The target is a bacterial cyclophilin TM1367-like domain-containing protein.

Target sequence: MIEPGKLVRVKIGDLTLNAELYRSDAAEDFWESLPQSGTVNRWGQEVYAAIPLQLEPTAEDREVVFVGELAYWPPGSALCVFWGPTPASRSPEEIRAASKVIPLGRLRIVPTPDLDSSQAGDTITVERAE

Starting minibinder: MEEVRKLLEEIKEKYEEMKKADGKRKRELFREAIELFEEIRDEFEKEGYRELAERAENIVKYFKEQEKNSTNFSNMPGNVKLAYYSLLEELQ

The two are predicted to dock like this:
Amino acid sequence: MIEPGKLVRVKIGDLTLNAELYRSDAAEDFWESLPQSGTVNRWGQEVYAAIPLQLEPTAEDREVVFVGELAYWPPGSALCVFWGPTPASRSPEEIRAASKVIPLGRLRIVPTPDLDSSQAGDTITVERAE
Amino acid sequence: MEEVRKLLEEIKEKYEEMKKADGKRKRELFREAIELFEEIRDEFEKEGYRELAERAENIVKYFKEQEKNSTNFSNMPGNVKLAYYSLLEELQ
């Protein structure tokens, strides 16, 4: 039986979302560093924010990610939340980071219209939900 | 590809300078970065790299829309850095 990952609460401005972290070493390091906060930047259907956490690249890093995926972008030390195409995407169906990201977890519900309303300058916070 | 690498180096200098610049200068640097991405697009087209030219064009369109719709350019250094990496990784 695979146990569920750890639950986190993600706030972007006034939007509150629930996510489940993966069981990877990177996700565990992220969990241990919580709470985290930063100032949102937009990159297509992605928000990202620099956080004071340094994670090492892994073999599981990917450029193409899942809808609702949380990830860490090492060049900017950034927490990322993806929900659709970015300027780096090759098609409207592809969710592609600017470069390889370290997967951390997934949003449980992806409210695209609410996420689309997020603004650069909003605060993003992540805290343990359990 | 050597010319694209030189243009990318100039873009890196732009986003680093943007981090330190005030609002008016930051907007000027952002526009200069857009022009460098246009040169990269044109260089990819000349050398036959159609998919990379298309990515550069998508970056240019996204940034031009941001320039048109934004009154605060504080987040633009990060976005220029993202765009830089998205093209740099393809030159490996």
């Amino acid at each position: 039986m695979i146990e569920p990952g750890k639950l986190v609460r993600v706030k972007i401005g006034d939007l509150t979302l629930n996510a489940e972290l993966y069981r990877s070493d990177a996700a565990e390091d992220f969990w241990e560093s919580l709470p985290q906060s930063g100032t949102v930047n937009r990159w297509g259907q992605e928000v990202y924010a620099a956080i004071p956490l340094q994670l090492e690249p892994t073999a599981e890093d990917r450029e193409v990610v899942f809808v609702g995926e949380l990830a860490y972008w090492p060049p900017g030390s950034a927490l990322c939340v993806f929900w659709g195409p970015t300027p780096a995407s090759r098609s409207p169906e592809e969710i592609r980071a600017a470069s390889k990201v370290i997967p951390l977890g997934r949003l449980r519900i992806v409210p695209t219209p609410d996420l689309d309303s997020s603004q650069a300058g909003d605060t993003i916070t992540v805290e343990r939900a359990e | 590809m050597e010319e694209v690498r030189k243009l990318l180096e100039e873009i890196k200098e732009k986003y680093e300078e943007m981090k330190k610049a005030d609002g008016k200068r930051k907007r000027e640097l952002f526009r200069e970065a857009i022009e460098l991405f246009e040169e990269i697009r044109d260089e990819f087209e000349k050398e036959g790299y159609r998919e990379l030219a298309e990515r550069a064009e998508n970056i240019v369109k996204y940034f031009k829309e941001q320039e048109k719709n934004s009154t605060n350019f504080s987040n633009m250094p990060g976005n220029v850095k993202l765009a830089y990496y998205s093209l740099l990784e393809e030159l490996q």

All structures here are computed, and every statement about binding is a prediction drawn from a modeled interface, not a measurement.

Candidate 1 makes the binder swaps I59K+N75H+S86I+E89L and is predicted to bind far worse than the start. In the starting design, binder N75 rests against target N41 and A120, binder S86 against target A98, and binder E89 against target S99, while binder I59 has no steady partner. The variant cannot be placed reliably on the target, so no single swap can be blamed.

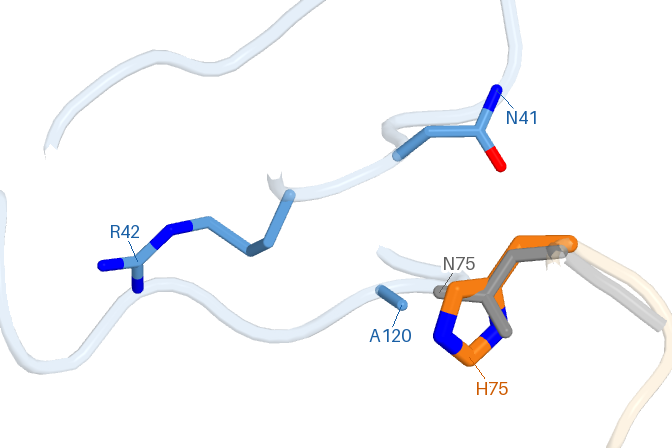
N75H beside target N41, R42 and A120, with the old side chain in gray, the new one in orange and target residues in blue. Each close-up shows one of several predicted models, with close polar atoms joined by dashes; a bond that most other predictions lack is treated as absent in the text.

Candidate 2, G78I+E90I, ranks lower than the start. Both swaps lie in binder helix 4. The G78 backbone hydrogen-bonds to target Y48, whereas isoleucine only packs against that ring. At binder position 90, isoleucine removes both a salt bridge to target R90 and a like-charge approach to target E63, and finds no new partner. The lost polar contacts may account for the drop.

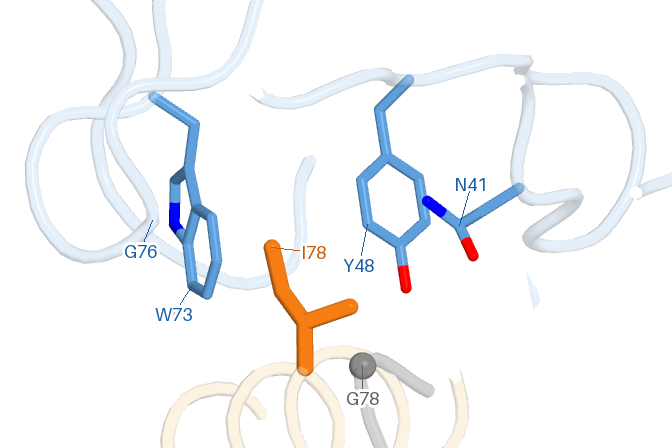
G78I with target N41, Y48 and W73.

Candidate 3 carries A83P+Y85T, and predicted binding is sharply reduced. Binder A83 normally sits against target W43, and binder Y85 covers target W73 and P75. The variant has no dependable binding mode. Proline lacks the backbone NH that a helix needs and may distort helix 4, while threonine offers much less surface than tyrosine.

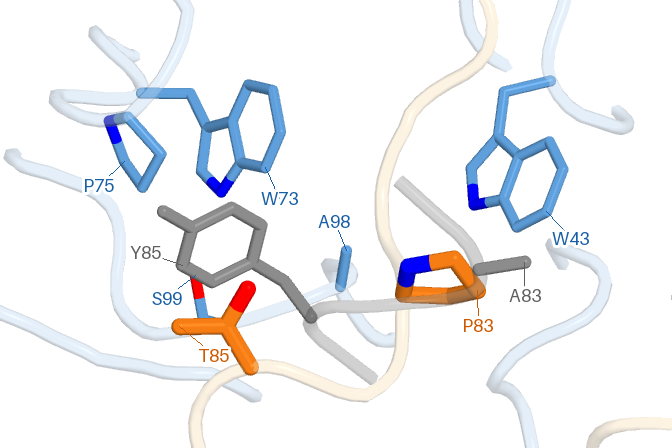
A83P+Y85T with target W43, W73 and P75.

Candidate 4, N75S+G78N, is expected to enhance affinity and becomes the best design so far. Binder S75 still touches target N41, though it gives up packing against target A120. Binder N78 keeps the backbone hydrogen bond to target Y48, adds one to target N41, and packs against both. Its amide plausibly suits this polar spot because it fills space and also hydrogen-bonds, which the isoleucine side chain cannot do.

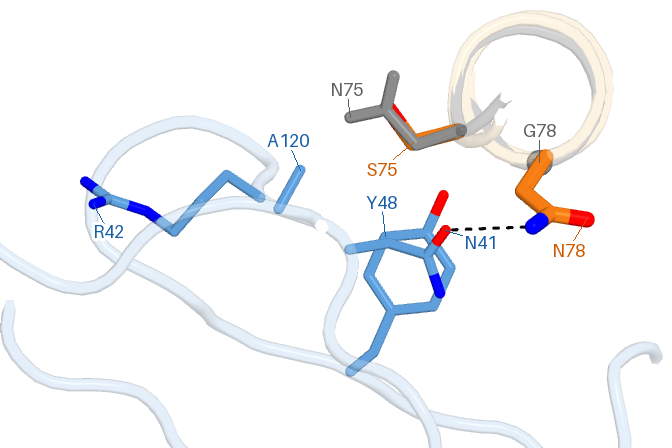
N75S+G78N with target N41, Y48 and A120.

Candidate 5 adds E10K+E90K. Predicted binding is improved, and both swaps carry forward. Binder position 10, in helix 1, makes no steady target contact either way. Binder K90 forms a salt bridge with target E63, which previously faced another negative charge. It gives up the bridge to target R90 and lies near the positive target R96, but this exchange is still the likelier source of the gain.

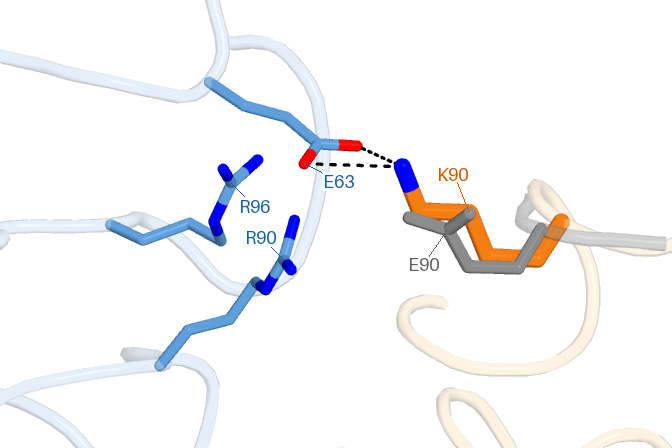
E90K with target E63, R90 and R96.

Candidate 6, L7I+S75D+N79H+K81H, ranks far below the best design so far, and its position on the target is uncertain. Before the swaps, binder N79 hydrogen-bonds to target Y48 and the target R42 backbone while leaning on target W43. Binder K81 bonds to the target P75 backbone, and binder L7 and S75 make little or no contact. A histidine ring may not reproduce the bonding geometry of the N79 amide, though that swap is not isolated.

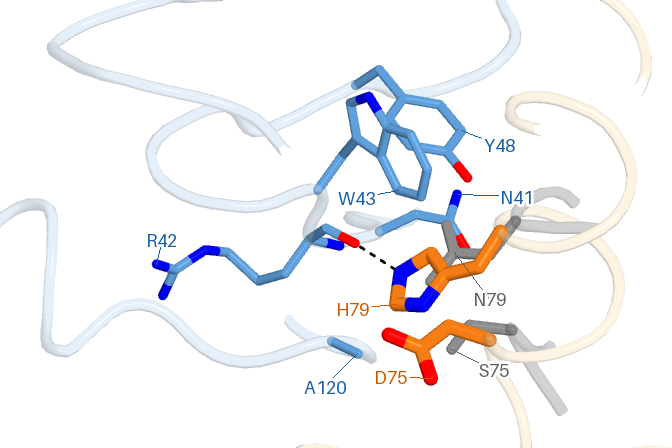
S75D+N79H with target N41, R42, W43 and Y48.

Candidate 7 tries E51F+N58Q+Y62L+N79H and is predicted to bind much worse, with no trustworthy placement. Besides replacing binder N79, it alters helix 3. There, binder E51 pairs with target R90, binder N58 grazes target P87 and S89, and binder Y62 packs against target W43, G44 and P87 while hydrogen-bonding to the target backbone at R42 and G44. Phenylalanine cannot form the salt bridge and leucine has no hydroxyl, so several losses probably add up.

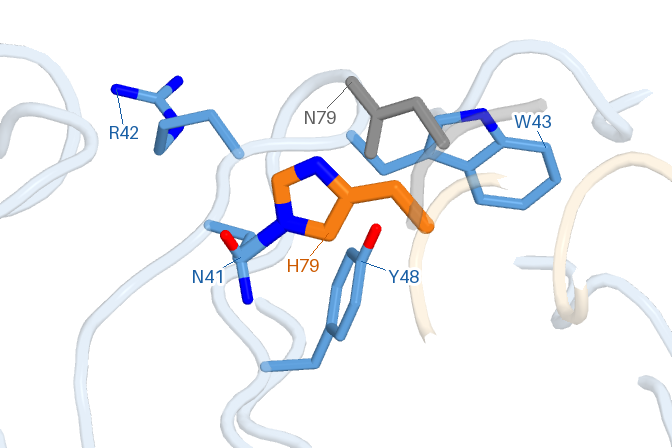
N79H with target R42, W43 and Y48.

Candidate 8, F63N+Q66Y, is expected to reduce affinity greatly. Binder F63 packs against target W43, and asparagine loses that contact. At binder position 66, tyrosine merely trades a glancing contact with target R42 for one with target A120. The likely cost is the removal of a large nonpolar neighbor from the target's tryptophan ring.

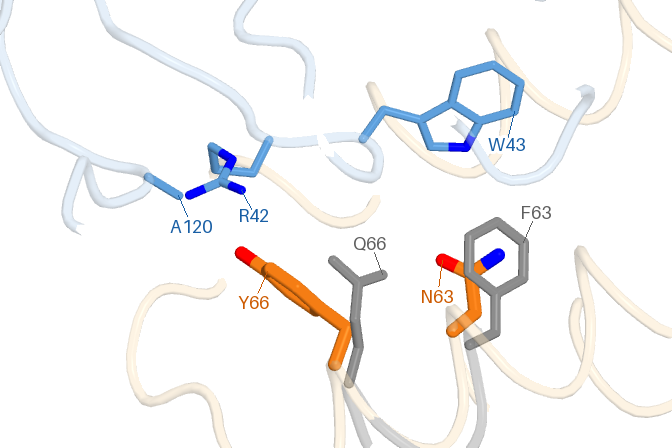
F63N+Q66Y with target R42, W43 and A120.

With F63L+S86N+E89K+K90F, candidate 9 ranks far lower. Binder N86 and K89 each hydrogen-bond to the target A98 backbone, and K89 forms a salt bridge with target E63. However, binder F90 loses the lysine's bridge to that same glutamate, and binder L63 does not hold the contact with target W43. The new polar contacts do not appear to compensate, and the leucine suggests that position 63 needs the reach or flat face of a ring.

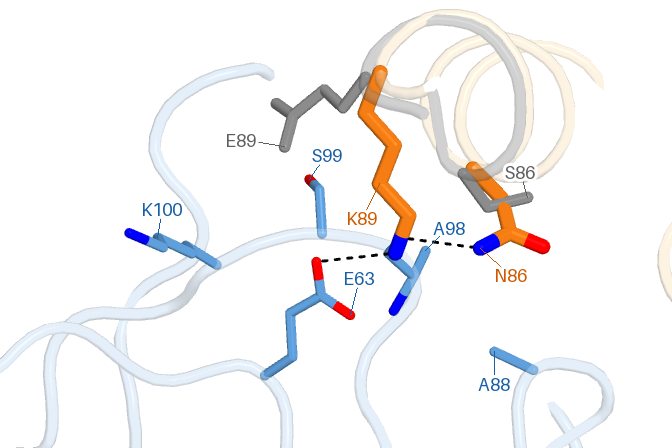
S86N+E89K with target E63, A98 and S99.

Candidate 10 combines F63I+L82F+A83G+K90M, and predicted binding is greatly reduced. No reliable complex emerges. Binder L82 ordinarily nestles among target W43, Y48, W73 and A98, where phenylalanine may be too bulky. The binder also gives up its F63 ring and K90 charge, and glycine may loosen helix 4.

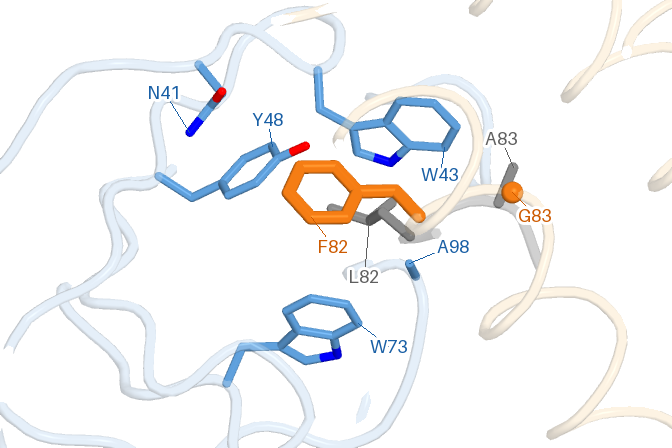
L82F+A83G with target W43, Y48, W73 and A98.

Candidate 11, N78G+E89I, is predicted to bind worse. Back at glycine, binder position 78 keeps its backbone bond to target Y48 but loses its packing and the hydrogen bond to target N41. Binder I89 touches target S99 as glutamate does, without the like charge near target E63. Together with candidate 4, this points toward a useful role for the binder's N78 side chain.

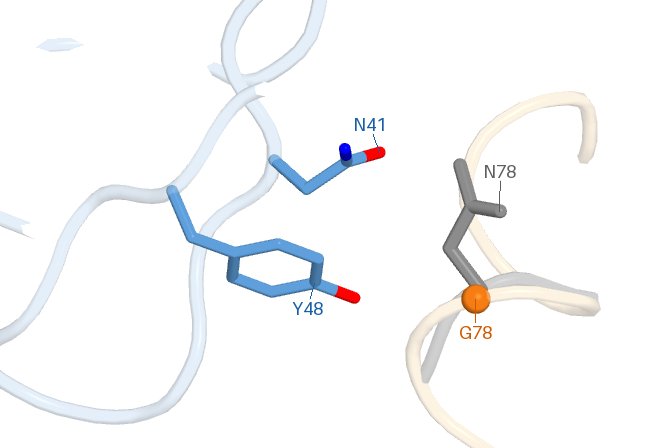
N78G with target N41 and Y48.

Candidate 12 introduces I11V+G23D+K61E+F73H and ranks higher, becoming the best design so far. The swaps are spread over all four binder helices, and none has a steady target contact before or after. Binder N72, in a loop, newly packs against target A120. The effect may be indirect, as contacts at the swapped positions do not explain it.

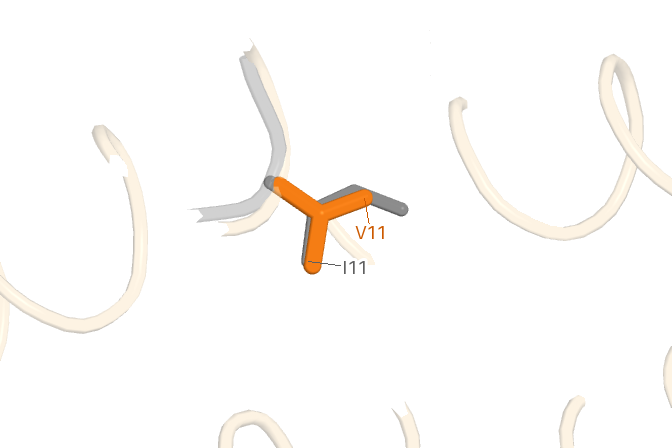
I11V, with no target residue near enough to be drawn.

Candidate 13 applies P77V+Y85L+L88I+E89S. Predicted binding is improved, and all four swaps are kept. Binder L85 stays against target W73 but leaves target P75, and binder K81 loses its bond to that proline's backbone. Binder S89 only brushes target A98 and S99, but removes a negative charge near target E63. Binder positions 77 and 88 have no steady partners. Meanwhile helix 3 gains contacts: binder R55 forms a salt bridge with target E63, binder N58 bonds to the target P87 backbone, and binder I59 meets target W43. Smaller side chains on helix 4 may let helix 3 settle closer.

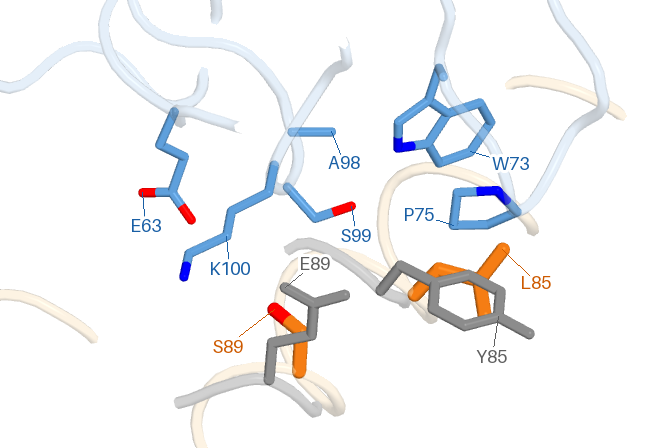
Y85L+E89S with target E63, W73, P75 and S99.

Candidate 14, N58F+N79F+L85M+S86K, is expected to reduce affinity sharply, and the model finds no convincing way to seat it. The swaps remove binder N58, N79 and S86, which hydrogen-bond to the target backbone at P87, R42 and A98, respectively. Larger replacements probably fit poorly so close to the target's main chain. The effect of methionine at binder position 85, beside target W73, cannot be separated out.

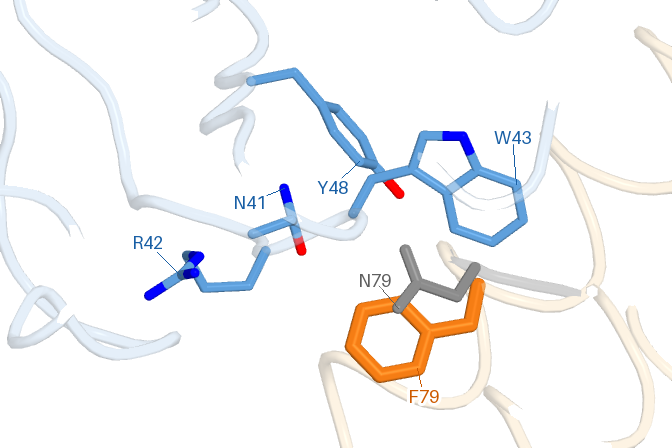
N79F with target N41, R42, W43 and Y48.

Candidate 15 carries S75Q+S86L and ranks lower. Binder Q75 exchanges a hydrogen bond to target N41 for one to the target R42 backbone, and packs against target N41 and A120. Binder L86 contacts target A88 and A98 but lacks serine's bond to the A98 backbone. Elsewhere, binder R55 leaves target E63 for the neighborhood of target S89 and R90, and binder I59 parts from target W43. The added bulk may be displacing helix 3.

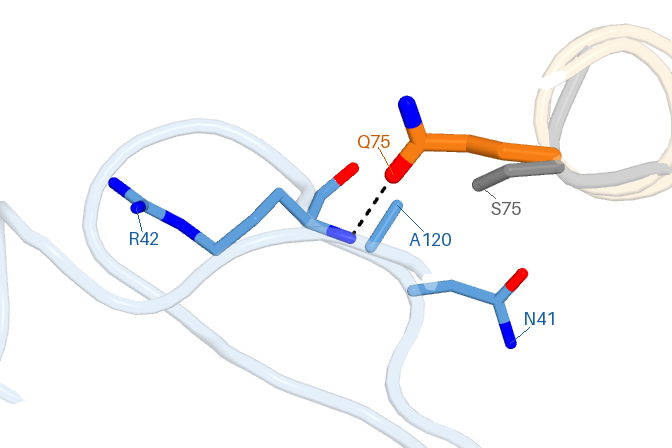
S75Q with target N41, R42 and A120.

For candidate 16, E51L+I59V, predicted binding is essentially unchanged, and the swaps are not kept. Binder L51 packs against target R90 in place of a salt bridge, and binder V59 still reaches target W43. Unless the two effects cancel, that bridge seems replaceable and position 59 seems to tolerate a smaller branched side chain.

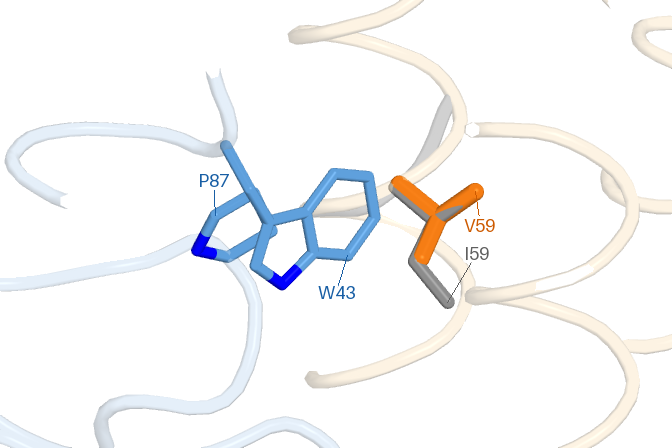
I59V with target W43 and P87.

Candidate 17, R55T+Y62H+N79L+S89M, is predicted to bind worse. Binder T55 loses the salt bridge to target E63 and the bond to the target A98 backbone. Binder H62 keeps the bond to the target backbone at R42 but not at G44. Binder L79, similar in size to asparagine but nonpolar, only skims target R42, W43 and Y48. Binder F63 also comes away from target W43. The gains, including binder M89 against target S99, apparently fall short of these losses.

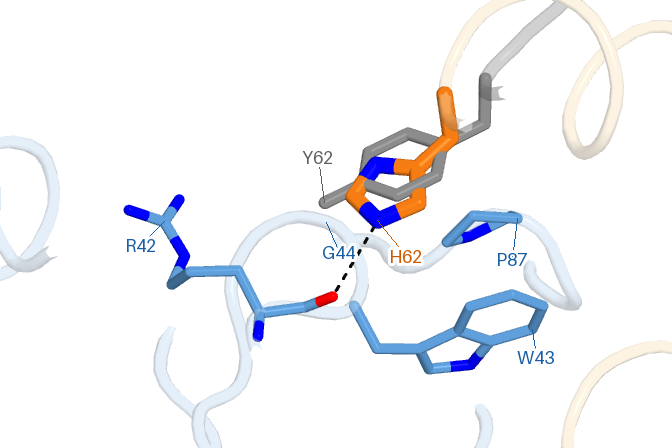
Y62H with target R42, W43, G44 and P87.

Candidate 18 makes N78M+N79F+L82Y+A83E and ranks far lower, with no credible bound arrangement. Both binder asparagines that bond to target Y48 are gone. Tyrosine may overfill the space held by binder L82, and glutamate brings a charge to a position bordering target W43. Any of these could contribute.

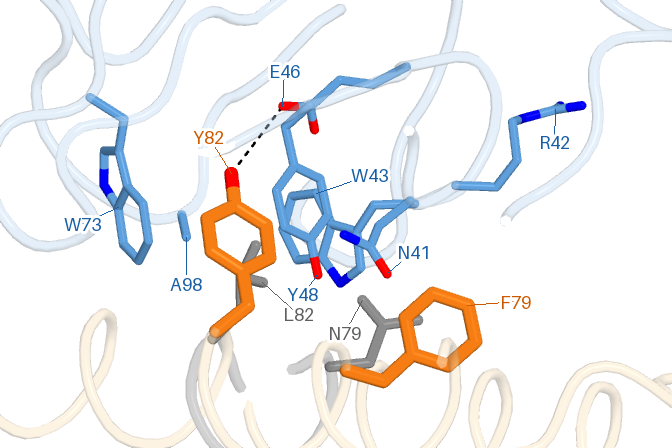
N79F+L82Y with target R42, W43, Y48 and W73.

The best design overall is candidate 13, which is predicted to bind far better than the start and has a confidently modeled interface. It accumulates E10K+I11V+G23D+K61E+F73H+N75S+P77V+G78N+Y85L+L88I+E89S+E90K.

Final sequence: MEEVRKLLEKVKEKYEEMKKADDKRKRELFREAIELFEEIRDEFEKEGYRELAERAENIVEYFKEQEKNSTNHSSMVNNVKLAYLSLISKLQ

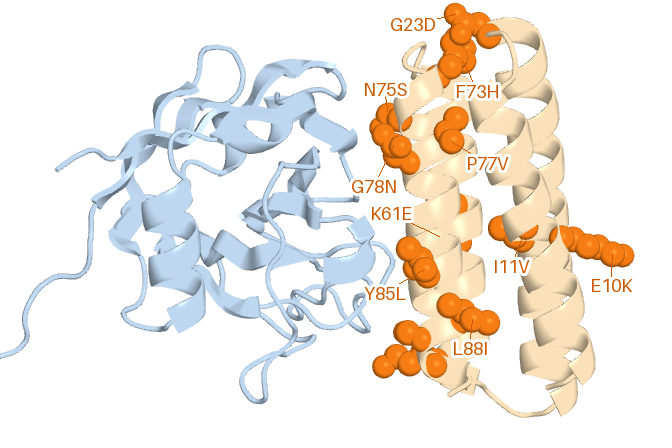
The whole final complex, with the target in pale blue, the binder in pale orange and side chains that differ from the start as orange spheres.

The predictions favor a binder whose helices 3 and 4 surround target W43 with nonpolar surface and hydrogen-bond to the exposed target backbone nearby. Since every candidate changes several residues, the preferences at single positions are inferences. The favored packing comes from aromatic binder Y62 and F63, isoleucine or valine at 59, leucine at 82 among the target's aromatic rings, and leucine at 85 against target W73.

Around that center, the models favor short polar side chains: binder S75 and N78 toward target N41, binder N79 toward target R42 and Y48, and binder N58 and S86 toward the target backbone at P87 and A98. Near target E63, they favor positive binder R55 and K90, with a small neutral residue at 89. The changes to avoid, all found in lower-ranking candidates, are removing the binder's ring at 63, replacing Y62, N78 or N79, enlarging 82 or 86, making 90 nonpolar, and putting proline, glycine or glutamate at 83.